Antibody substitutions against a cupin from Acetobacteraceae

The starting design is an antibody Fv, a pair of heavy and light variable domains, and modelling finds no reliable way to seat it on its target, a cupin from Acetobacteraceae. All structures and binding effects here are computed from models of the complex, and none is measured.

Target sequence: MTSKTTATHHTVIDRAELRVTEWRLEPAAATGHHRHDFDYLVVPLTTGVLRAVAANGTTETPLTPGKPYFRKAGVEHDVINAGAAPLAFLEIELKDRPG

Starting design: VH: QVQLVQSGAEVKKPGSSVKVSCKASGGILRKNPLSWVRQAPGQGLEWMGGILPLLGMINYAQKFQGRVTITADESTSTAYMELSSLRSEDTAVYYCARDESNPDGSQAIWGQGTMVTVSS VL: DIQMTQSPSTLSASVGDRVTITCRASRDIEDSLAWYQQKPGKAPKLLIYLASRLQSGVPSRFSGSGSGTEFTLTISSLQPDDFATYYCQQDFQFLLYTFGGGTKVEIK

Residues are numbered sequentially along each chain, without an antibody numbering scheme, and binder residues are marked heavy or light. Each step makes a substitution in the incumbent, the best design so far, and is judged against it.

Step 1. What happens when light S32D puts a negative charge in place of a small hydroxyl side chain in CDR-L1? Prediction: The substitution is predicted to diminish binding, so the starting design remains the incumbent. Aspartate is larger than serine and costlier to bury, but neither version has a dependable placement on the target, so no particular contact can be blamed.

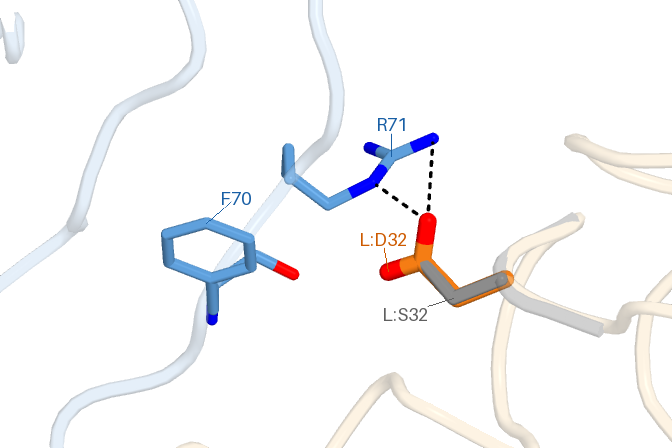
Light S32D with target F70 and R71; in the close-ups, the old side chain is gray, the new one orange and the target's residues blue. Dashes in these pictures mark polar contacts in a single prediction; only those that persist from model to model count as bonds in the text.

Step 2. Light F92I trades an aromatic ring in CDR-L3 for a branched aliphatic side chain. How does the design respond? Prediction: Modelled binding diminishes, and phenylalanine stays. Both residues are hydrophobic, which suggests that size or shape matters here, although both complexes are too uncertain to show how.

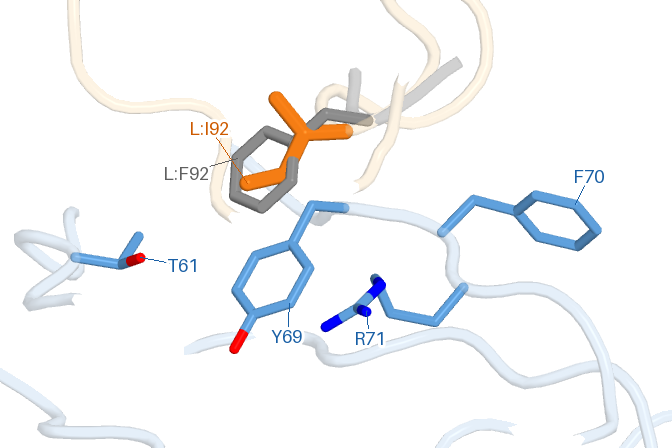
Light F92I with target T61, Y69, F70 and R71.

Step 3. What comes of exchanging one positive residue for another in CDR-L2, through light R53K? Prediction: Binding is expected to stay about the same, and the incumbent keeps its arginine. Preserving the charge may be what makes the exchange neutral, but there are no trustworthy contacts against which to check that idea.

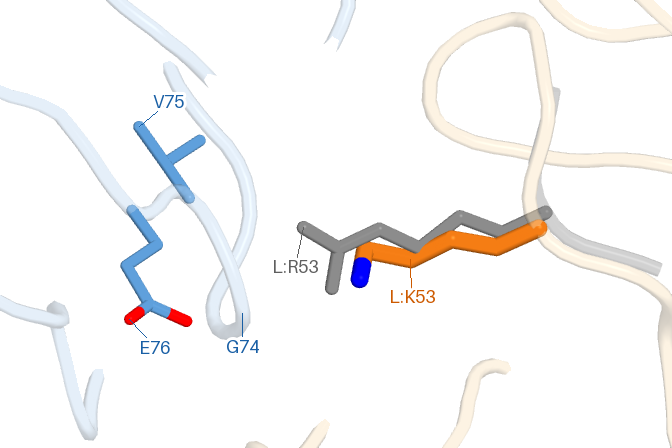
Light R53K alongside target G74, V75 and E76.

Step 4. Light D91F replaces a short acidic side chain in CDR-L3 with a large hydrophobic ring. What is the effect? Prediction: This is predicted to diminish binding and is dropped. The antibody's position is unsettled before and after, so the loss of charge cannot be separated from the gain in bulk.

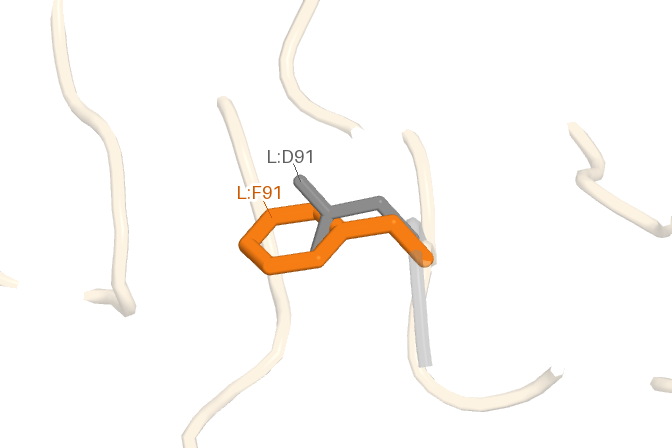
Light D91F, with the old binder superimposed on the new pose and no target residues drawn.

Step 5. What if the same position takes a positive charge, with light D91K? Prediction: Computed binding diminishes again, leaving the starting design in place. There is still no reliable pose to interpret. Since both a ring and a cation fare worse than aspartate, a reasonable inference is that this position prefers a short, negative side chain.

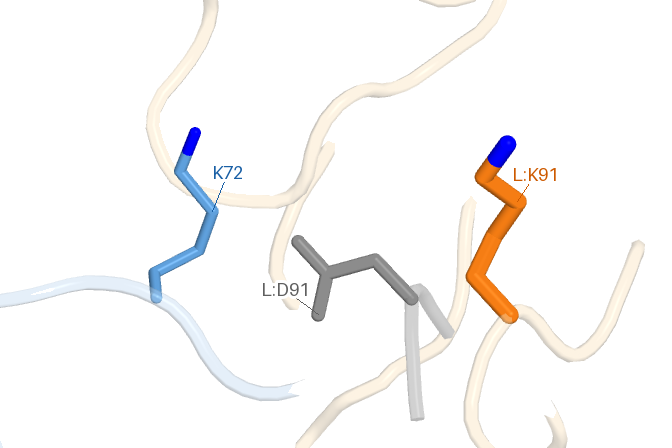
Light D91K with target K72.

Step 6. Light E30A cuts a CDR-L1 glutamate back to a methyl group. What follows? Prediction: The substitution is predicted to boost binding, and this design becomes the incumbent. The antibody now takes a credible pose, with light A30 just brushing target T59 and T61. Those strand residues flank target E60, so the old glutamate may have brought unwelcome charge or bulk to this surface. Alanine makes so little contact that the benefit probably comes from what is removed.

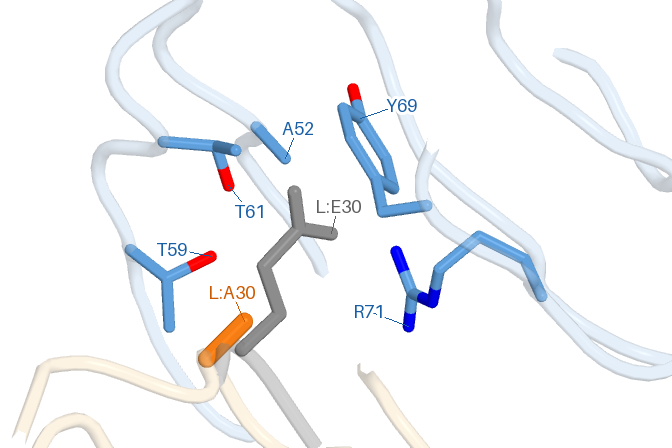
Light E30A among target A52, T59, T61, Y69 and R71.

Step 7. How does the design fare when heavy L29R swaps a CDR-H1 leucine for a long, positive side chain? Prediction: Modelled binding gets a boost, and the arginine is carried forward. The leucine has no consistent contact with the target, whereas arginine just reaches target D96 and G99 at the C-terminal end. Nearby, heavy K31 begins to rest against target L94. Attraction to the acidic D96 plausibly helps draw this loop onto the surface.

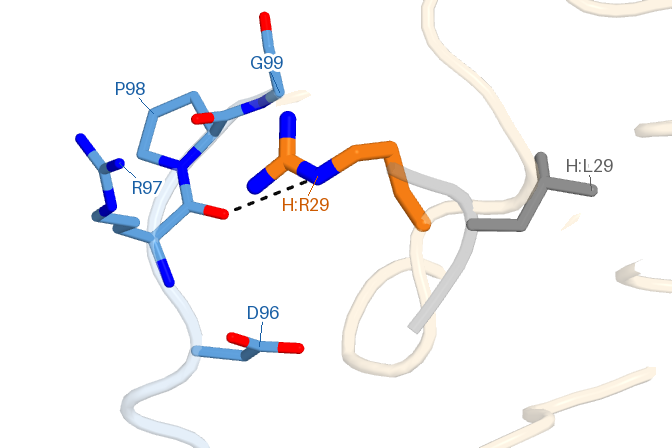
Heavy L29R with target D96, R97, P98 and G99.

Step 8. Heavy N102L turns a polar CDR-H3 residue into a hydrophobic one of similar size. Does binding change? Prediction: It is predicted to hold about level, so asparagine stays. Asparagine grazes target A73 and G74, and leucine grazes only A73. Elsewhere, heavy K31 gains a salt bridge to target D96 with no clear net benefit. The substituted side chain seems too lightly engaged for its polarity to matter much.

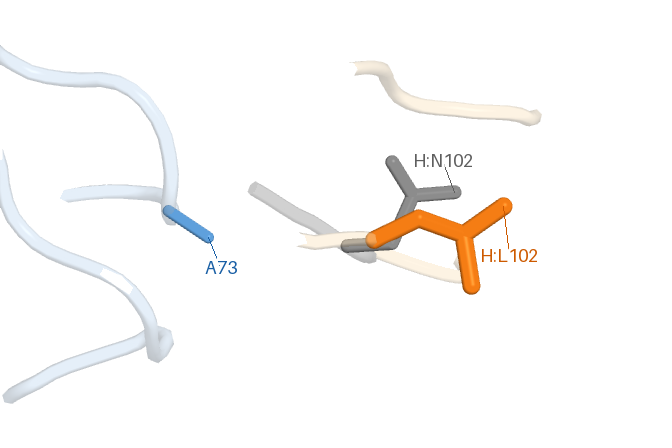
Heavy N102L beside target A73.

Step 9. What does shortening a hydrophobic side chain in CDR-H2 do, as in heavy L55V? Prediction: It diminishes predicted binding, and the incumbent stands. Leucine makes faint contact with target L18, L41 and L94, a hydrophobic patch on the strands, while valine keeps no stable contact at all. Valine is probably too short to reach the patch, which suggests that even light contact there is worth having.

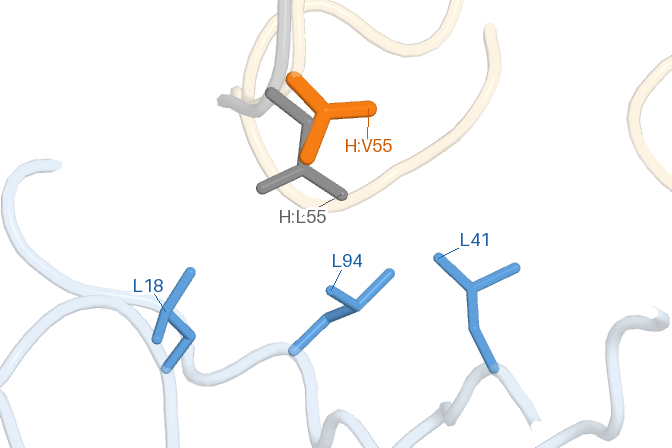
Heavy L55V with target L18, L41 and L94.

Step 10. Heavy P103G replaces a rigid CDR-H3 proline with flexible glycine. What is the result? Prediction: Computed binding is essentially unchanged, and proline is retained. Proline lies against target D37 and hydrogen bonds through its backbone to target R35, whereas glycine only skims the two. Meanwhile, heavy L54 picks up packing with target L18, which may offset the local loss.

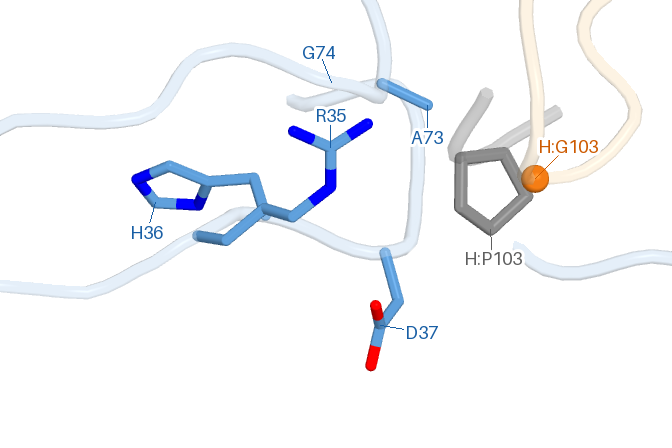
Heavy P103G with target R35, H36, D37, A73 and G74.

Step 11. What happens when light S52D introduces a carboxylate into CDR-L2? Prediction: A boost in binding is predicted, making this the new incumbent. Serine scarcely meets target N56, a loop residue, but aspartate forms a hydrogen bond with it. Light D31 also gains a hydrogen bond to that asparagine, and light F94 settles against target Y69. Aspartate's extra reach and its ability to accept a bond from an amide likely help secure the light chain here.

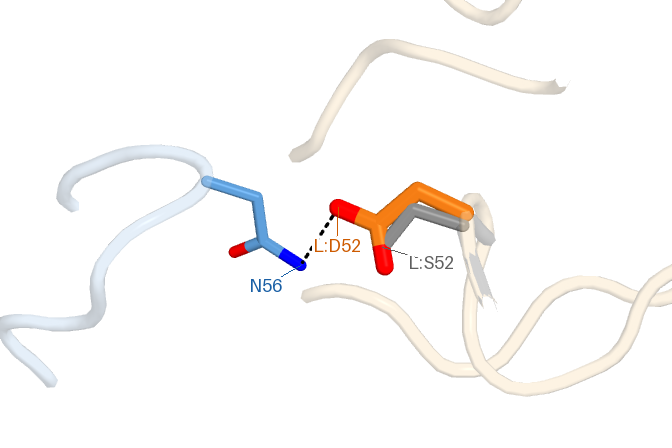
Light S52D beside target N56.

Step 12. Heavy P33V exchanges a CDR-H1 proline for a branched hydrophobic residue. How does it compare? Prediction: Valine is predicted to boost binding and joins the incumbent. Where proline only brushes target F70, valine sits snugly against it. Light D31 also adds packing with target N56, although light F94 gives up its packing with target Y69. Better coverage of the hydrophobic F70 is the likeliest source of the gain.

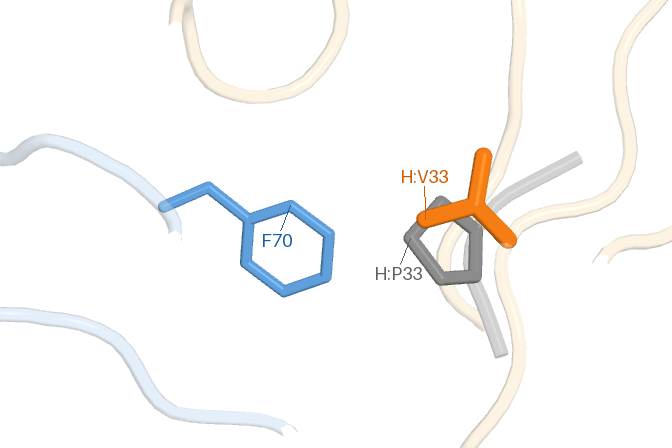
Heavy P33V beside target F70.

Step 13. What is the effect of light F92P, which puts proline in place of the CDR-L3 aromatic ring? Prediction: Binding is predicted to diminish sharply, and the substitution is discarded. Phenylalanine lies against target Y69 and R71 while its backbone hydrogen bonds to the backbone of target F70. Proline keeps that bond but loses the packing. Further off, heavy S101 loses its hydrogen bond to target D39, and light D31 loses both its bond and its packing with target N56. New contacts from heavy L55 and M57 to target L41, and from light A30 to target T59, do not compensate. Together with the isoleucine in step 2, this points to a need for the broad aromatic ring.

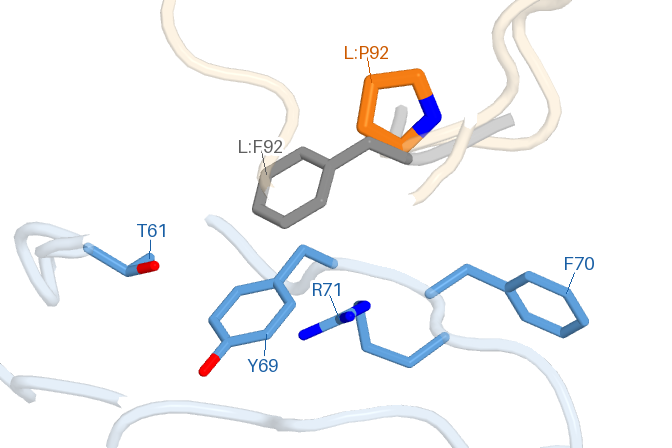
Light F92P with target T61, Y69, F70 and R71.

Step 14. Heavy N102Y places a large aromatic side chain in CDR-H3. What does that do? Prediction: Expected binding hardly moves, and the incumbent is kept. Tyrosine makes the same glancing contacts with target A73 and G74 as asparagine. Its neighbour, heavy S101, trades a hydrogen bond to target D39 for packing against target K72 and A73. With leucine also neutral, heavy position 102 appears tolerant and peripheral.

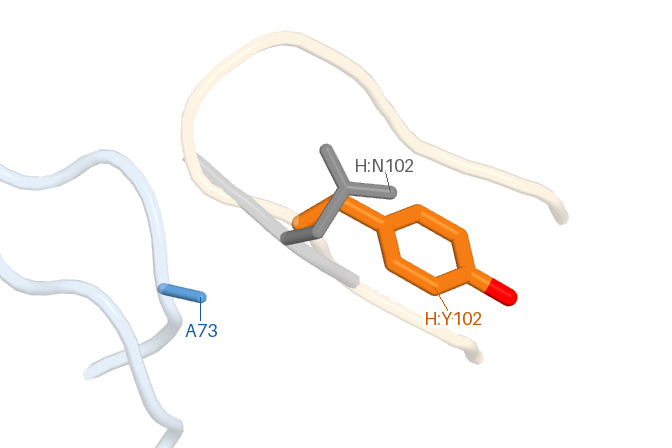
Heavy N102Y beside target A73.

Step 15. How does the design respond to heavy L54Y, which swaps a CDR-H2 leucine for a bulkier ring bearing a hydroxyl? Prediction: The substitution greatly diminishes modelled binding, so leucine stays. Leucine nestles against target E17 and L94. Tyrosine still lies against E17 and adds a hydrogen bond to its backbone, but no longer packs with L94. The new polar bond seems a poor exchange for a close aliphatic fit on the hydrophobic patch.

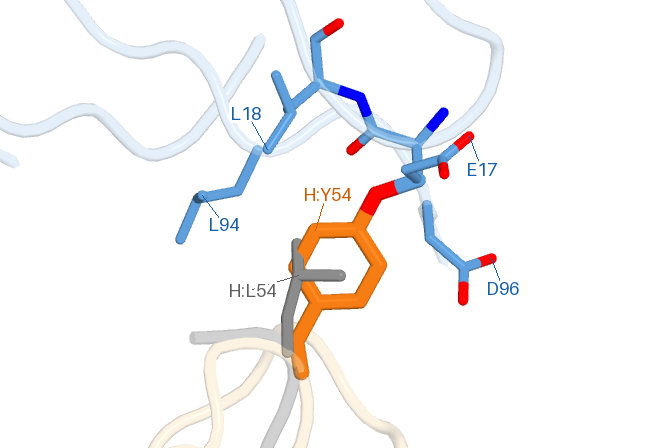
Heavy L54Y with target E17, L18, L94 and D96.

The best design overall is the incumbent from step 12, carrying light E30A, light S52D, heavy L29R and heavy P33V. Together they are predicted to boost binding greatly over the start, and the interface is now modelled with confidence.

Final design: VH: QVQLVQSGAEVKKPGSSVKVSCKASGGIRRKNVLSWVRQAPGQGLEWMGGILPLLGMINYAQKFQGRVTITADESTSTAYMELSSLRSEDTAVYYCARDESNPDGSQAIWGQGTMVTVSS VL: DIQMTQSPSTLSASVGDRVTITCRASRDIADSLAWYQQKPGKAPKLLIYLADRLQSGVPSRFSGSGSGTEFTLTISSLQPDDFATYYCQQDFQFLLYTFGGGTKVEIK

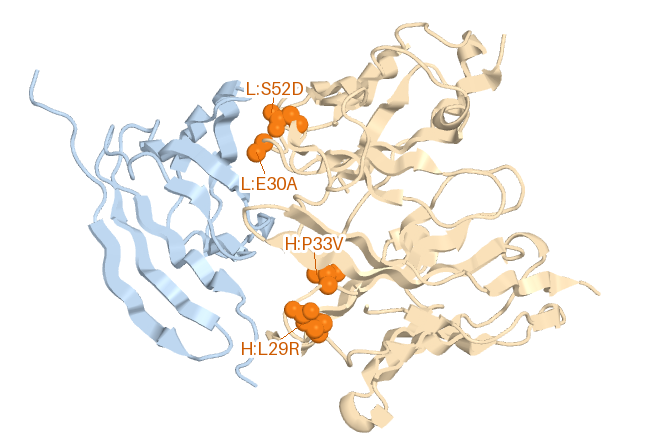
The whole final complex, with the target in pale blue, the binder in pale orange and the side chains that differ from the start as orange spheres.

On this target, the predictions favor well-fitted hydrophobic side chains on two strand surfaces. Around target Y69, F70 and R71, they call for an aromatic ring at light 92 and valine at heavy 33, with light F94 covering target F70 and L41. Around target L94, they favor leucines at heavy 54 and 55, accompanied by heavy L52 and K31.

Around this packing, the favored design matches the target's charges locally. Target K72 forms salt bridges with light D91 and heavy D99, which may explain why both replacements at light 91 diminish predicted binding. Target R71 pairs with light D31 and hydrogen bonds to light S32, target R35 pairs with heavy D104, and target D96 forms a salt bridge with heavy R29 in the final model. Target N56 suits hydrogen-bond partners, supplied by light D31, light D52 and the light framework residue S67. Several of these binder residues are never varied, so their roles rest on modelled contacts alone.

The predictions argue against glutamate at light 30, where a small neutral residue does better, and against aspartate at light 32. They also disfavor removing the acid at light 91 or shortening heavy 55, and most strongly disfavor proline at light 92 and tyrosine at heavy 54. The substitutions tried at light 53, heavy 102 and heavy 103 make little predicted difference, so the target appears to allow more freedom there.